The target was a thioredoxin from Hoyosellaceae, possibly one domain of a longer protein. Thioredoxins reduce disulfide bonds through a pair of active-site cysteines. The binder was a nanobody of 116 residues, directed at the loops and helix ends around that active site.

Target sequence: MPAIAQVGNSDFWTKVRDSEAAAIVEFWGPWCGLCRAFTPTLEQFAEDNASQLHVFGVHVGNEPDIAAEYGVTSTPTTLVFHQGKVVRTMKGVRSRAELDAELAEFL

Starting nanobody sequence: QVQLVESGGGLVRTGGSLRLSCAASGSNADILGAKWYRQAPGLQREWIATIYDDGRIEYASSVEGRFTGSRENEETVYLYLNNLEPEDTAVYYCEVVTGYRFRQYWGQGTQVTVSS

Computed backbone of the complex, before any changes:
């Protein structure tokens, strides 16, 4: 199973902001205990929906400027981008059912 | 500015114990999470423990059962080293991330030497 693709300063604009499909972005860090619980669920969601949307990760320790730009001060925080704009903000852990429900319009 | 100081190293005999501390000071020095590493002369740095922001602690298999991490407060974390062996001889470092803008800092290291 491939891990969630990571984006940073060099490719965030083109892969996330310029994407025609929705881009789901998990802001996370290696010290984040809740991310250990959430990331596997998000990985499975990404694999199941790879033809409809994109899922990316941002390591907030490596990319603090991207985190600051979008006001991310806690992890996990998941932002949904569509047509260059943040259209959803999800703070904390989501179950698979909650992800499916919150993101249904993009599937 | 945040400064980290590791302390608590020293010379001990095989089977001995030490408590290492990693203390942050300065503006915005609240530790969100921490990692402990060690480096023996001529070797690559080895990860040994992660103290997560929720209090969980993960250990490398080489030290699990012998080393215990803990958080004293928002500015200080510990690593308890028990049943030390000569192979544990190394400089021990901590890396912390602070809550302010997720900045990461390293300490200068503290020497642990385990004699036969």
């Amino acid at each position: 199973m491939p891990a969630i693709a990571q984006v940073g300063n060099s490719d965030f604009w083109t892969k996330v902001r310029d994407s025609e499909a929705a881009a789901i972005v998990e802001f996370w860090g290696p010290w984040c205990g809740l991310c250990r619980a959430f990331t596997p669920t998000l990985e499975q969601f990404a694999e199941d929906n790879a033809s409809q949307l994109h899922v990316f990760g941002v390591h907030v320790g490596n990319e603090p400027d991207i985190a600051a730009e979008y006001g991310v001060t806690s992890t996990p925080t998941t932002l949904v981008f569509h047509q260059g704009k943040v259209v959803r903000t999800m703070k904390g852990v989501r179950s698979r059912a909650e992800l499916d429900a919150e993101l249904a319009e993009f599937l | 500015q945040v400064q980290l100081v590791e302390s608590g190293g020293g010379l001990v005999r095989t089977g001995g114990s030490l408590r290492l501390s990693c203390a942050a000071s300065g503006s915005n020095a609240d530790i969100l999470g921490a990692k402990w590493y060690r480096q023996a002369p001529g070797l690559q740095r080895e990860w040994i423990a992660t103290i997560y922001d929720d209090g969980r602690i993960e250990y490398a298999s080489s030290v699990e059962g012998r080393f215990t991490g803990s958080r004293e407060n928002e500015e200080t974390v510990y690593l308890y080293l028990n049943n030390l062996e000569p192979e544990d001889t190394a400089v021990y470092y901590c890396e912390v991330v602070t809550g302010y803008r997720f900045r990461q800092y390293w300490g200068q290291g503290t020497q642990v030497t385990v004699s036969s």

Residues are numbered sequentially along each chain, without an antibody numbering scheme. All structures and binding outcomes were predicted by computation, and none was measured.

The site comprised three stretches of the target: Pro30 to Arg36, His59 to Ala67, and Val72 to Thr75. In the starting model, the binder's CDR2 lay against the first, while CDR3 reached across target Trp31 to the other two. Each variant was compared with its parent sequence, the best design up to that point.

The binder carrying Phe102Trp, in CDR3, was predicted to outperform the parent sequence. The phenylalanine had packed against target Trp31, Val60, Ala67, Thr73 and Thr75. The tryptophan kept these contacts except for Thr75, and binder Gln104 lost its hydrogen bond to the backbone of target Gly61. Either aromatic ring suits this largely nonpolar patch, and the contacts did not explain the gain. Trp102 was carried forward.

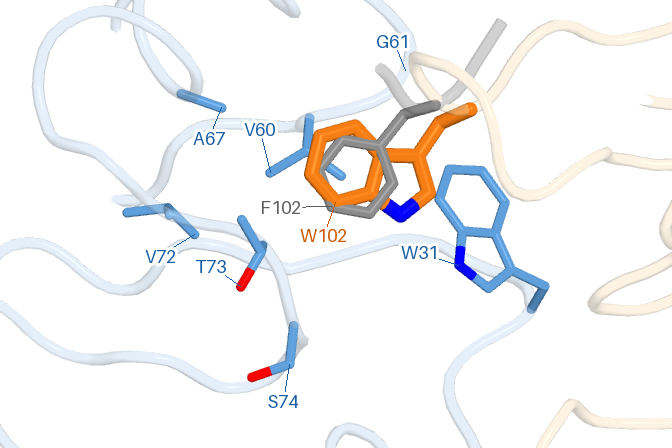
Phe102Trp near target Trp31, Val60, Ala67 and Thr73, with the old side chain in gray, the new one in orange and target residues in blue. Only one of the repeated predictions is pictured each time, with dashes for its possible hydrogen bonds; the text follows the consensus of the predictions, so the two can differ.

Within the binder's CDR2, the paired Asp53Met and Arg56Phe changes sharply decreased predicted affinity, and no reliable complex was obtained. Asp53 had packed on target Trp31 and Cys32, formed a main-chain hydrogen bond with Trp31, and hydrogen-bonded to the backbone of target Gly33. Arg56 had lain near the like-charged target Arg36. Methionine is longer than aspartate and a poor hydrogen-bond acceptor, so it may have disrupted this close fit, although the two mutations could not be separated.

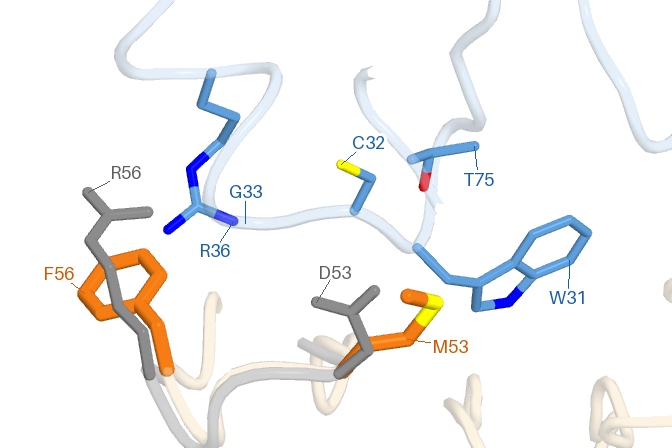
Asp53Met and Arg56Phe near target Trp31, Cys32, Gly33 and Arg36.

For this binder, Asp54Ile with Trp102Met was predicted to hinder binding severely, again leaving the binding mode uncertain. Asp54 in CDR2 had rested on target Gly33, and Trp102 had covered target Trp31, Val60, Ala67 and Thr73. A flexible methionine lacks the broad face of an aromatic ring, but the branched, nonpolar isoleucine could also have been responsible.

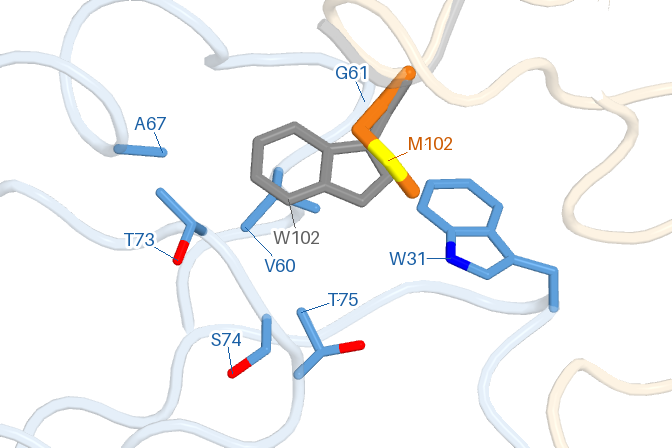
Trp102Met near target Trp31, Val60, Ala67 and Thr73, with the variant laid onto the pose of the earlier design.

A variant with Lys35Leu, in CDR1, surpassed its parent in predicted binding. The lysine had only grazed target Pro30, whereas the leucine packed against it. Binder Leu32 also came to rest on target Trp31, and Gln104 regained its packing and backbone hydrogen bond with target Gly61. In exchange, the binder lost a hydrogen bond from Tyr52 to target Arg36, the contact of Asp54 with target Gly33, and a salt bridge from Arg101 to target Asp65. A hydrophobic side chain probably suited the proline ring better than a charged one that is costly to bury. Leu35 was retained.

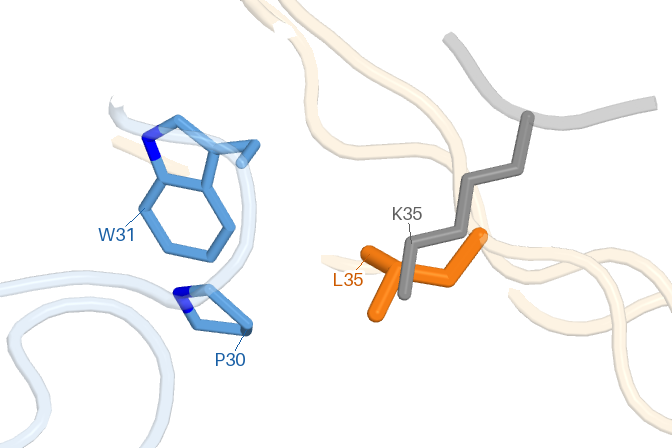
Lys35Leu beside target Pro30 and Trp31.

The Tyr52Asp change in CDR2 lowered the binder's computed affinity. The tyrosine had packed across target Trp31, Cys32, Gly33 and Arg36. The aspartate formed a salt bridge with Arg36 and still touched Trp31 and Gly33, but no longer reached Cys32. The new charge pair apparently did not make up for the surface the ring had covered, and the tyrosine stayed.

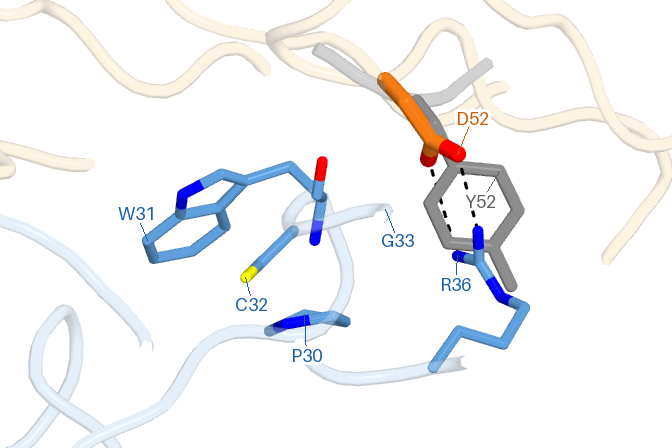
Tyr52Asp near target Trp31, Cys32, Gly33 and Arg36.

Arg56Gly and Val97Thr together were predicted to help binding. Arg56 had made only marginal contact with target Gly33, and the glycine made no persistent contact. In CDR3, Val97 had packed on target Trp31, and the similarly shaped threonine kept that packing while adding a hydrogen bond to the same residue. Its hydroxyl may have satisfied the indole NH, and removing the arginine may have eased repulsion from target Arg36. Neither mutation was tested alone, and both entered the parent sequence.

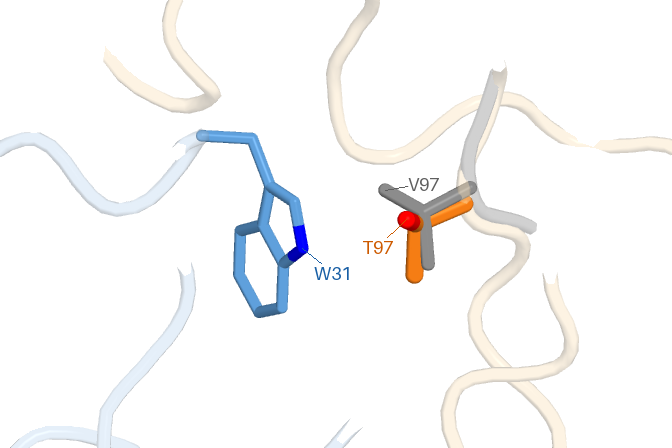
Val97Thr beside target Trp31.

The binder carrying Leu32Val and Gln104Lys roughly matched the parent sequence in predicted binding. In CDR1, valine packed on target Trp31 as leucine had. In CDR3, lysine kept the glutamine's packing on target Gly61 and its hydrogen bond to target Asn62, but lost the bond to the Gly61 backbone. Binder Trp102 gained a hydrogen bond to the backbone of target Val72, which may have offset that loss. Neither mutation was kept.

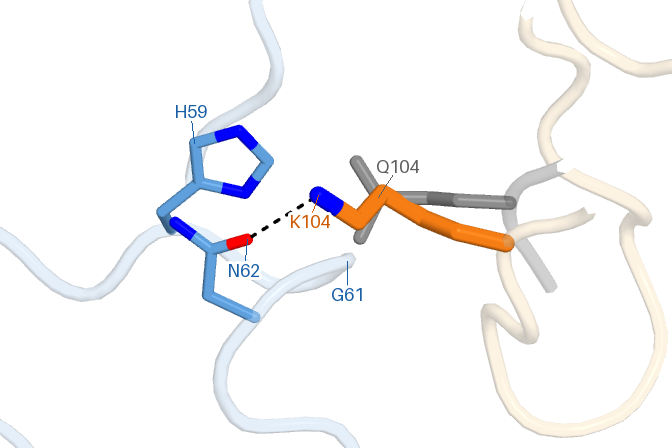
Gln104Lys near target His59, Gly61 and Asn62.

Within the binder, combining Tyr52Asp with Gln104Lys decreased predicted affinity. Asp52 paired with target Arg36 and packed on Trp31, but lacked the tyrosine's contacts with Cys32 and Gly33, and binder Asp53 also lost contact with Cys32. Lys104 again gave up the backbone bond to target Gly61. New packing of binder Thr50 on target Trp31 and the bond from Trp102 to target Val72 did not compensate. Since Tyr52Asp had been unfavorable alone, it was the likelier cause.

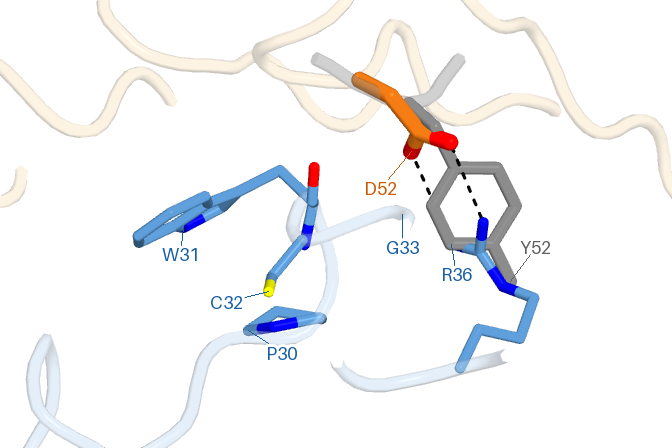
Tyr52Asp, from the variant that also carried Gln104Lys, near target Trp31, Cys32, Gly33 and Arg36.

For this binder, Asp53His was predicted to hinder binding greatly, and the complex could not be modelled with confidence. The aspartate had fitted against target Trp31 and Cys32 while bonding to the Gly33 backbone. A small carboxylate is well suited to accepting a hydrogen bond from an exposed amide at the start of a helix. The bulkier, largely neutral imidazole probably could not reproduce that geometry.

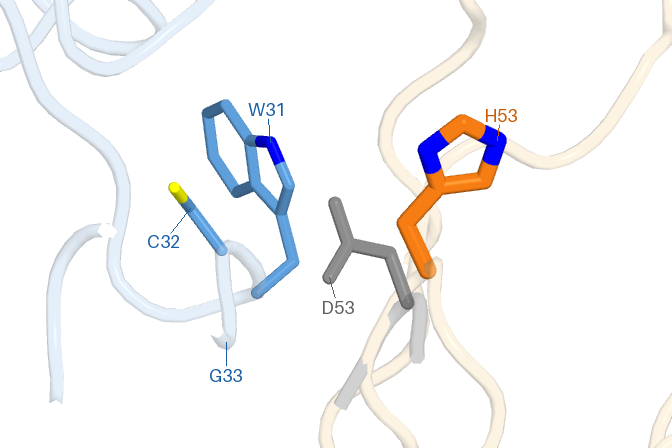
Asp53His near target Trp31, Cys32 and Gly33.

A variant with Asn28Gly and Tyr52Asp fell short of its parent in predicted binding. Position 28, in CDR1, had no lasting target contact with either residue. Asp52 once more traded the ring's broad packing for a salt bridge with target Arg36, while still touching Trp31. Binder Thr50 gained contact with target Trp31, and Asp53 lost it with Cys32. The recurring pattern suggested that the tyrosine also helped to seat its neighbor.

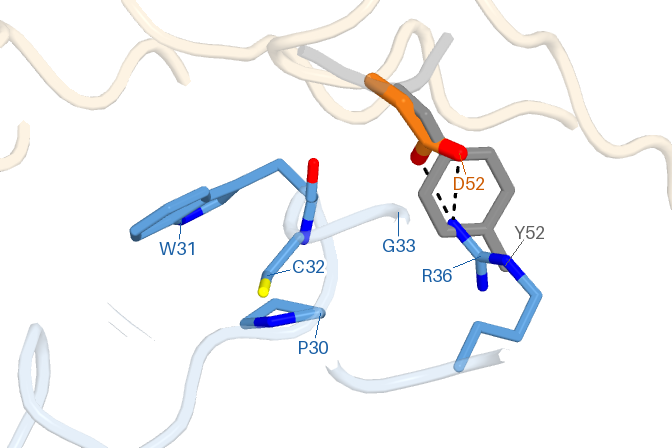
Tyr52Asp, from the variant that also carried Asn28Gly, near target Trp31, Cys32, Gly33 and Arg36.

The Arg101Gly change in CDR3 left computed affinity essentially unaltered. Both residues only brushed target Pro64, and the arginine's salt bridge with target Asp65 had already disappeared with Lys35Leu. Binder Trp102 gained the backbone hydrogen bond to target Val72. The arginine side chain thus appeared to contribute little, and the parent sequence was unchanged.

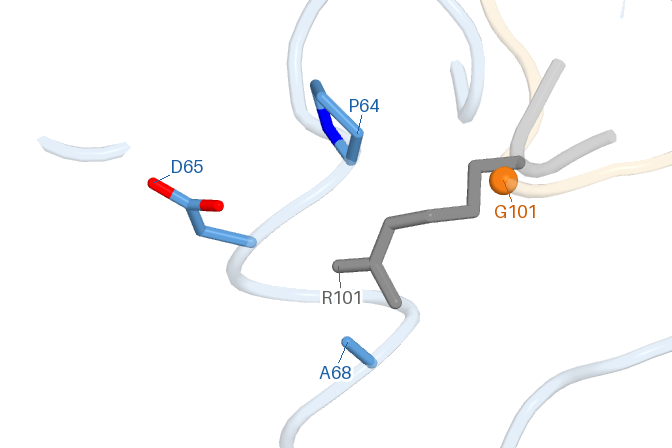
Arg101Gly near target Pro64, Asp65 and Ala68.

Gly33His, in the binder's CDR1, was predicted to be highly detrimental to binding and gave no dependable structure of the complex. The glycine had made only slight contact with target Trp31. Its lack of a side chain may have left room for that tryptophan or allowed a particular loop conformation, either of which a histidine could compromise.

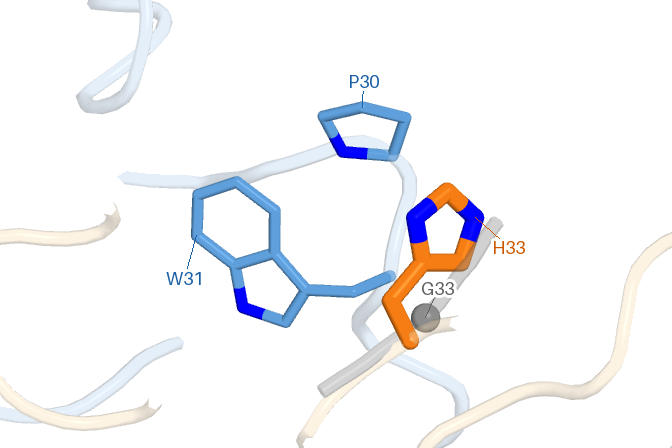
The binder's Gly33His mutation near target Pro30 and Trp31.

The binder carrying Leu32Val alone was predicted to bind about as well as the parent sequence. Both side chains packed on target Trp31. Binder Trp102 gained its bond to the target Val72 backbone, while binder Glu58 lost a salt bridge with target Arg36. Either aliphatic residue seemed adequate here, and the leucine remained.

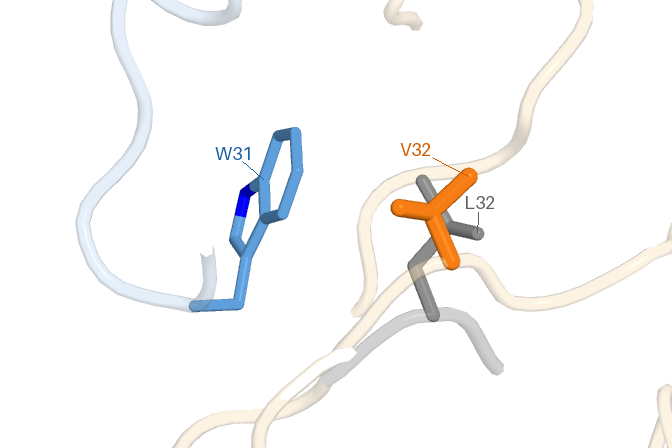
Leu32Val beside target Trp31.

Within the binder, Asn28Gly on its own did not appreciably alter predicted affinity, and it was not adopted. Neither residue made stable contact with the target. This result supported attributing the earlier loss with Asn28Gly and Tyr52Asp to the removal of the tyrosine.

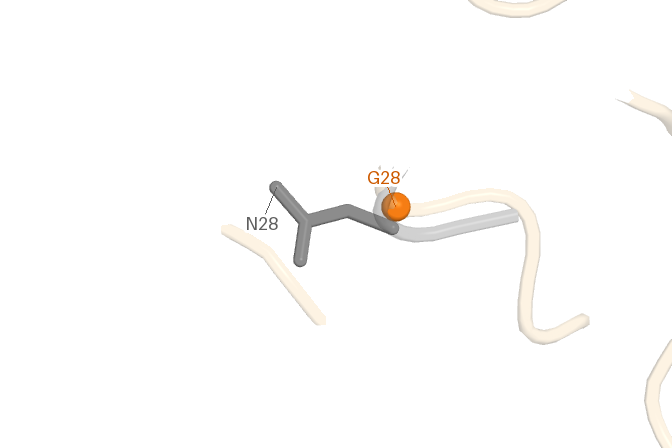
Asn28Gly, with no target residue close enough to be drawn.

For this binder, Asp53Asn was predicted to hinder binding. Asparagine preserved the hydrogen bonds to the main chain of target Trp31 and Gly33 and the packing on Trp31, but lost contact with Cys32. The two side chains are nearly the same size, so the decline may reflect the missing negative charge, which would complement the partial positive charge at the start of the target helix. Asp53 was kept.

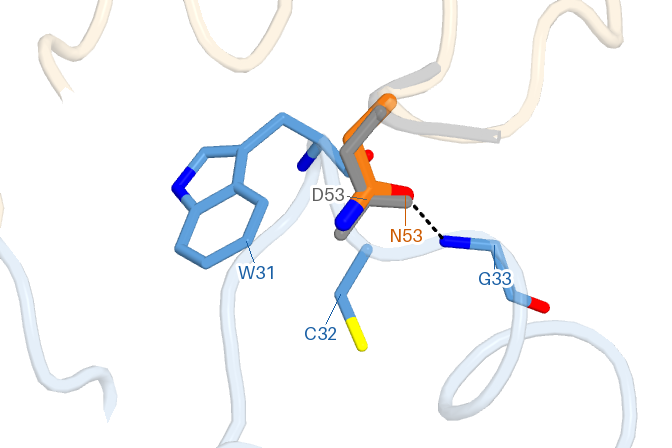
Asp53Asn near target Trp31, Cys32 and Gly33.

A variant with the reversion Trp102Phe was on a par with its parent in predicted binding. Both rings packed on target Trp31, Val60, Ala67 and the stretch from Val72 to Thr75, although binder Gln104 lost its bond to the target Gly61 backbone. The earlier advantage of tryptophan therefore did not recur in this background, suggesting that an aromatic ring mattered more than its identity. Trp102 stayed in place.

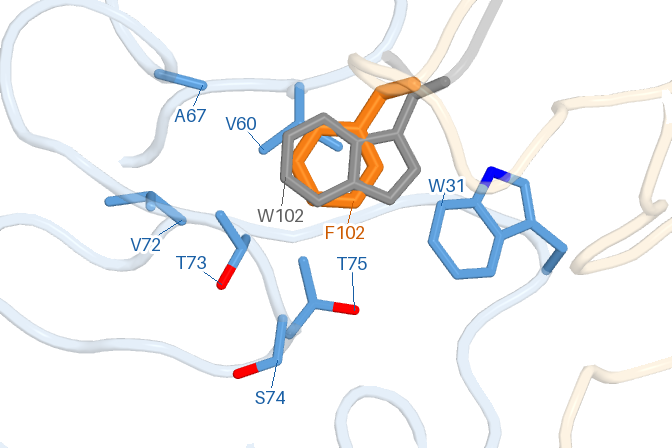
Trp102Phe near target Trp31, Val60, Ala67 and Val72 to Thr75.

The combined Leu32Val and Glu58Lys changes had little effect on computed affinity and were not carried forward. Val32 maintained the packing on target Trp31, and Trp102 again bonded to the target Val72 backbone. Reversing the charge at position 58, in CDR2, replaced the salt bridge with target Arg36 by a glancing contact. That bridge was probably worth little, as is common for charge pairs exposed to solvent.

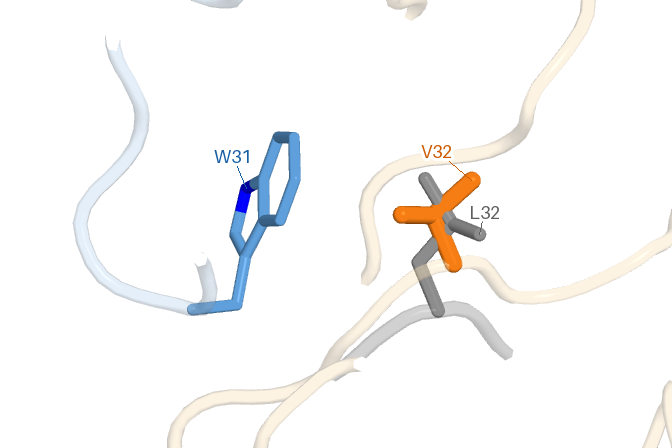
Leu32Val, from the variant that also carried Glu58Lys, beside target Trp31.

Asp53Gln was predicted to weaken binding drastically. Only the main-chain hydrogen bond with target Trp31 survived, while the packing on Trp31 and Cys32 and the bond to the Gly33 backbone were lost. Glutamine is both neutral and longer than aspartate. Together with the methionine, histidine and asparagine variants, this suggested that the position required a short side chain and preferred a charged one.

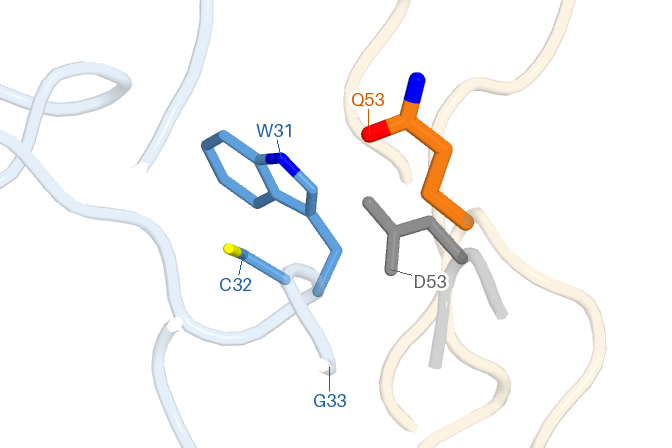
Asp53Gln near target Trp31, Cys32 and Gly33.

The best design overall carried Lys35Leu, Arg56Gly, Val97Thr and Phe102Trp. It was predicted to bind far better than the starting nanobody, and its interface was modelled with confidence.

Final nanobody sequence: QVQLVESGGGLVRTGGSLRLSCAASGSNADILGALWYRQAPGLQREWIATIYDDGGIEYASSVEGRFTGSRENEETVYLYLNNLEPEDTAVYYCEVTTGYRWRQYWGQGTQVTVSS

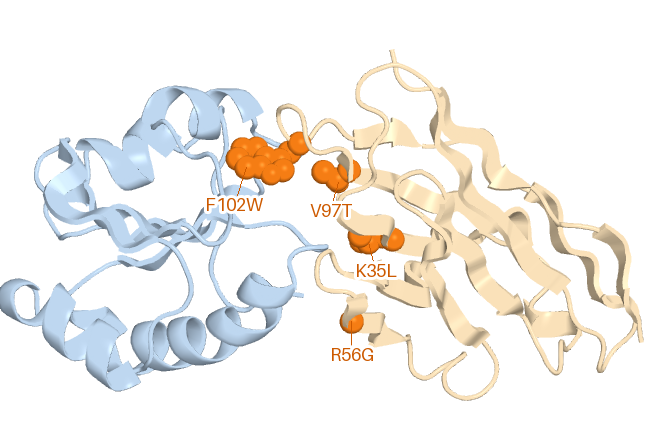
The final complex, with the target in pale blue, the binder in pale orange and the side chains that differ from the start as orange spheres.

The predictions favored a binder that enclosed target Trp31 with nonpolar and aromatic side chains. They favored a short, acidic Asp53 against the backbone of target Trp31 to Gly33, the ring of Tyr52 across Trp31 to Arg36, and leucine over lysine at position 35 against Pro30. Position 102 was well served by tryptophan or phenylalanine on the patch around target Val60, Ala67 and Thr73, and position 32 by leucine or valine. Thr97 added a hydrogen bond to target Trp31, though its benefit was seen only together with Gly56. Binder positions 28, 58, 101 and 104 appeared tolerant of the mutations tried. The changes to avoid, on these predictions, were a longer or neutral residue at position 53, a bulky one in place of binder Gly33, and trading the Tyr52 ring for a salt bridge.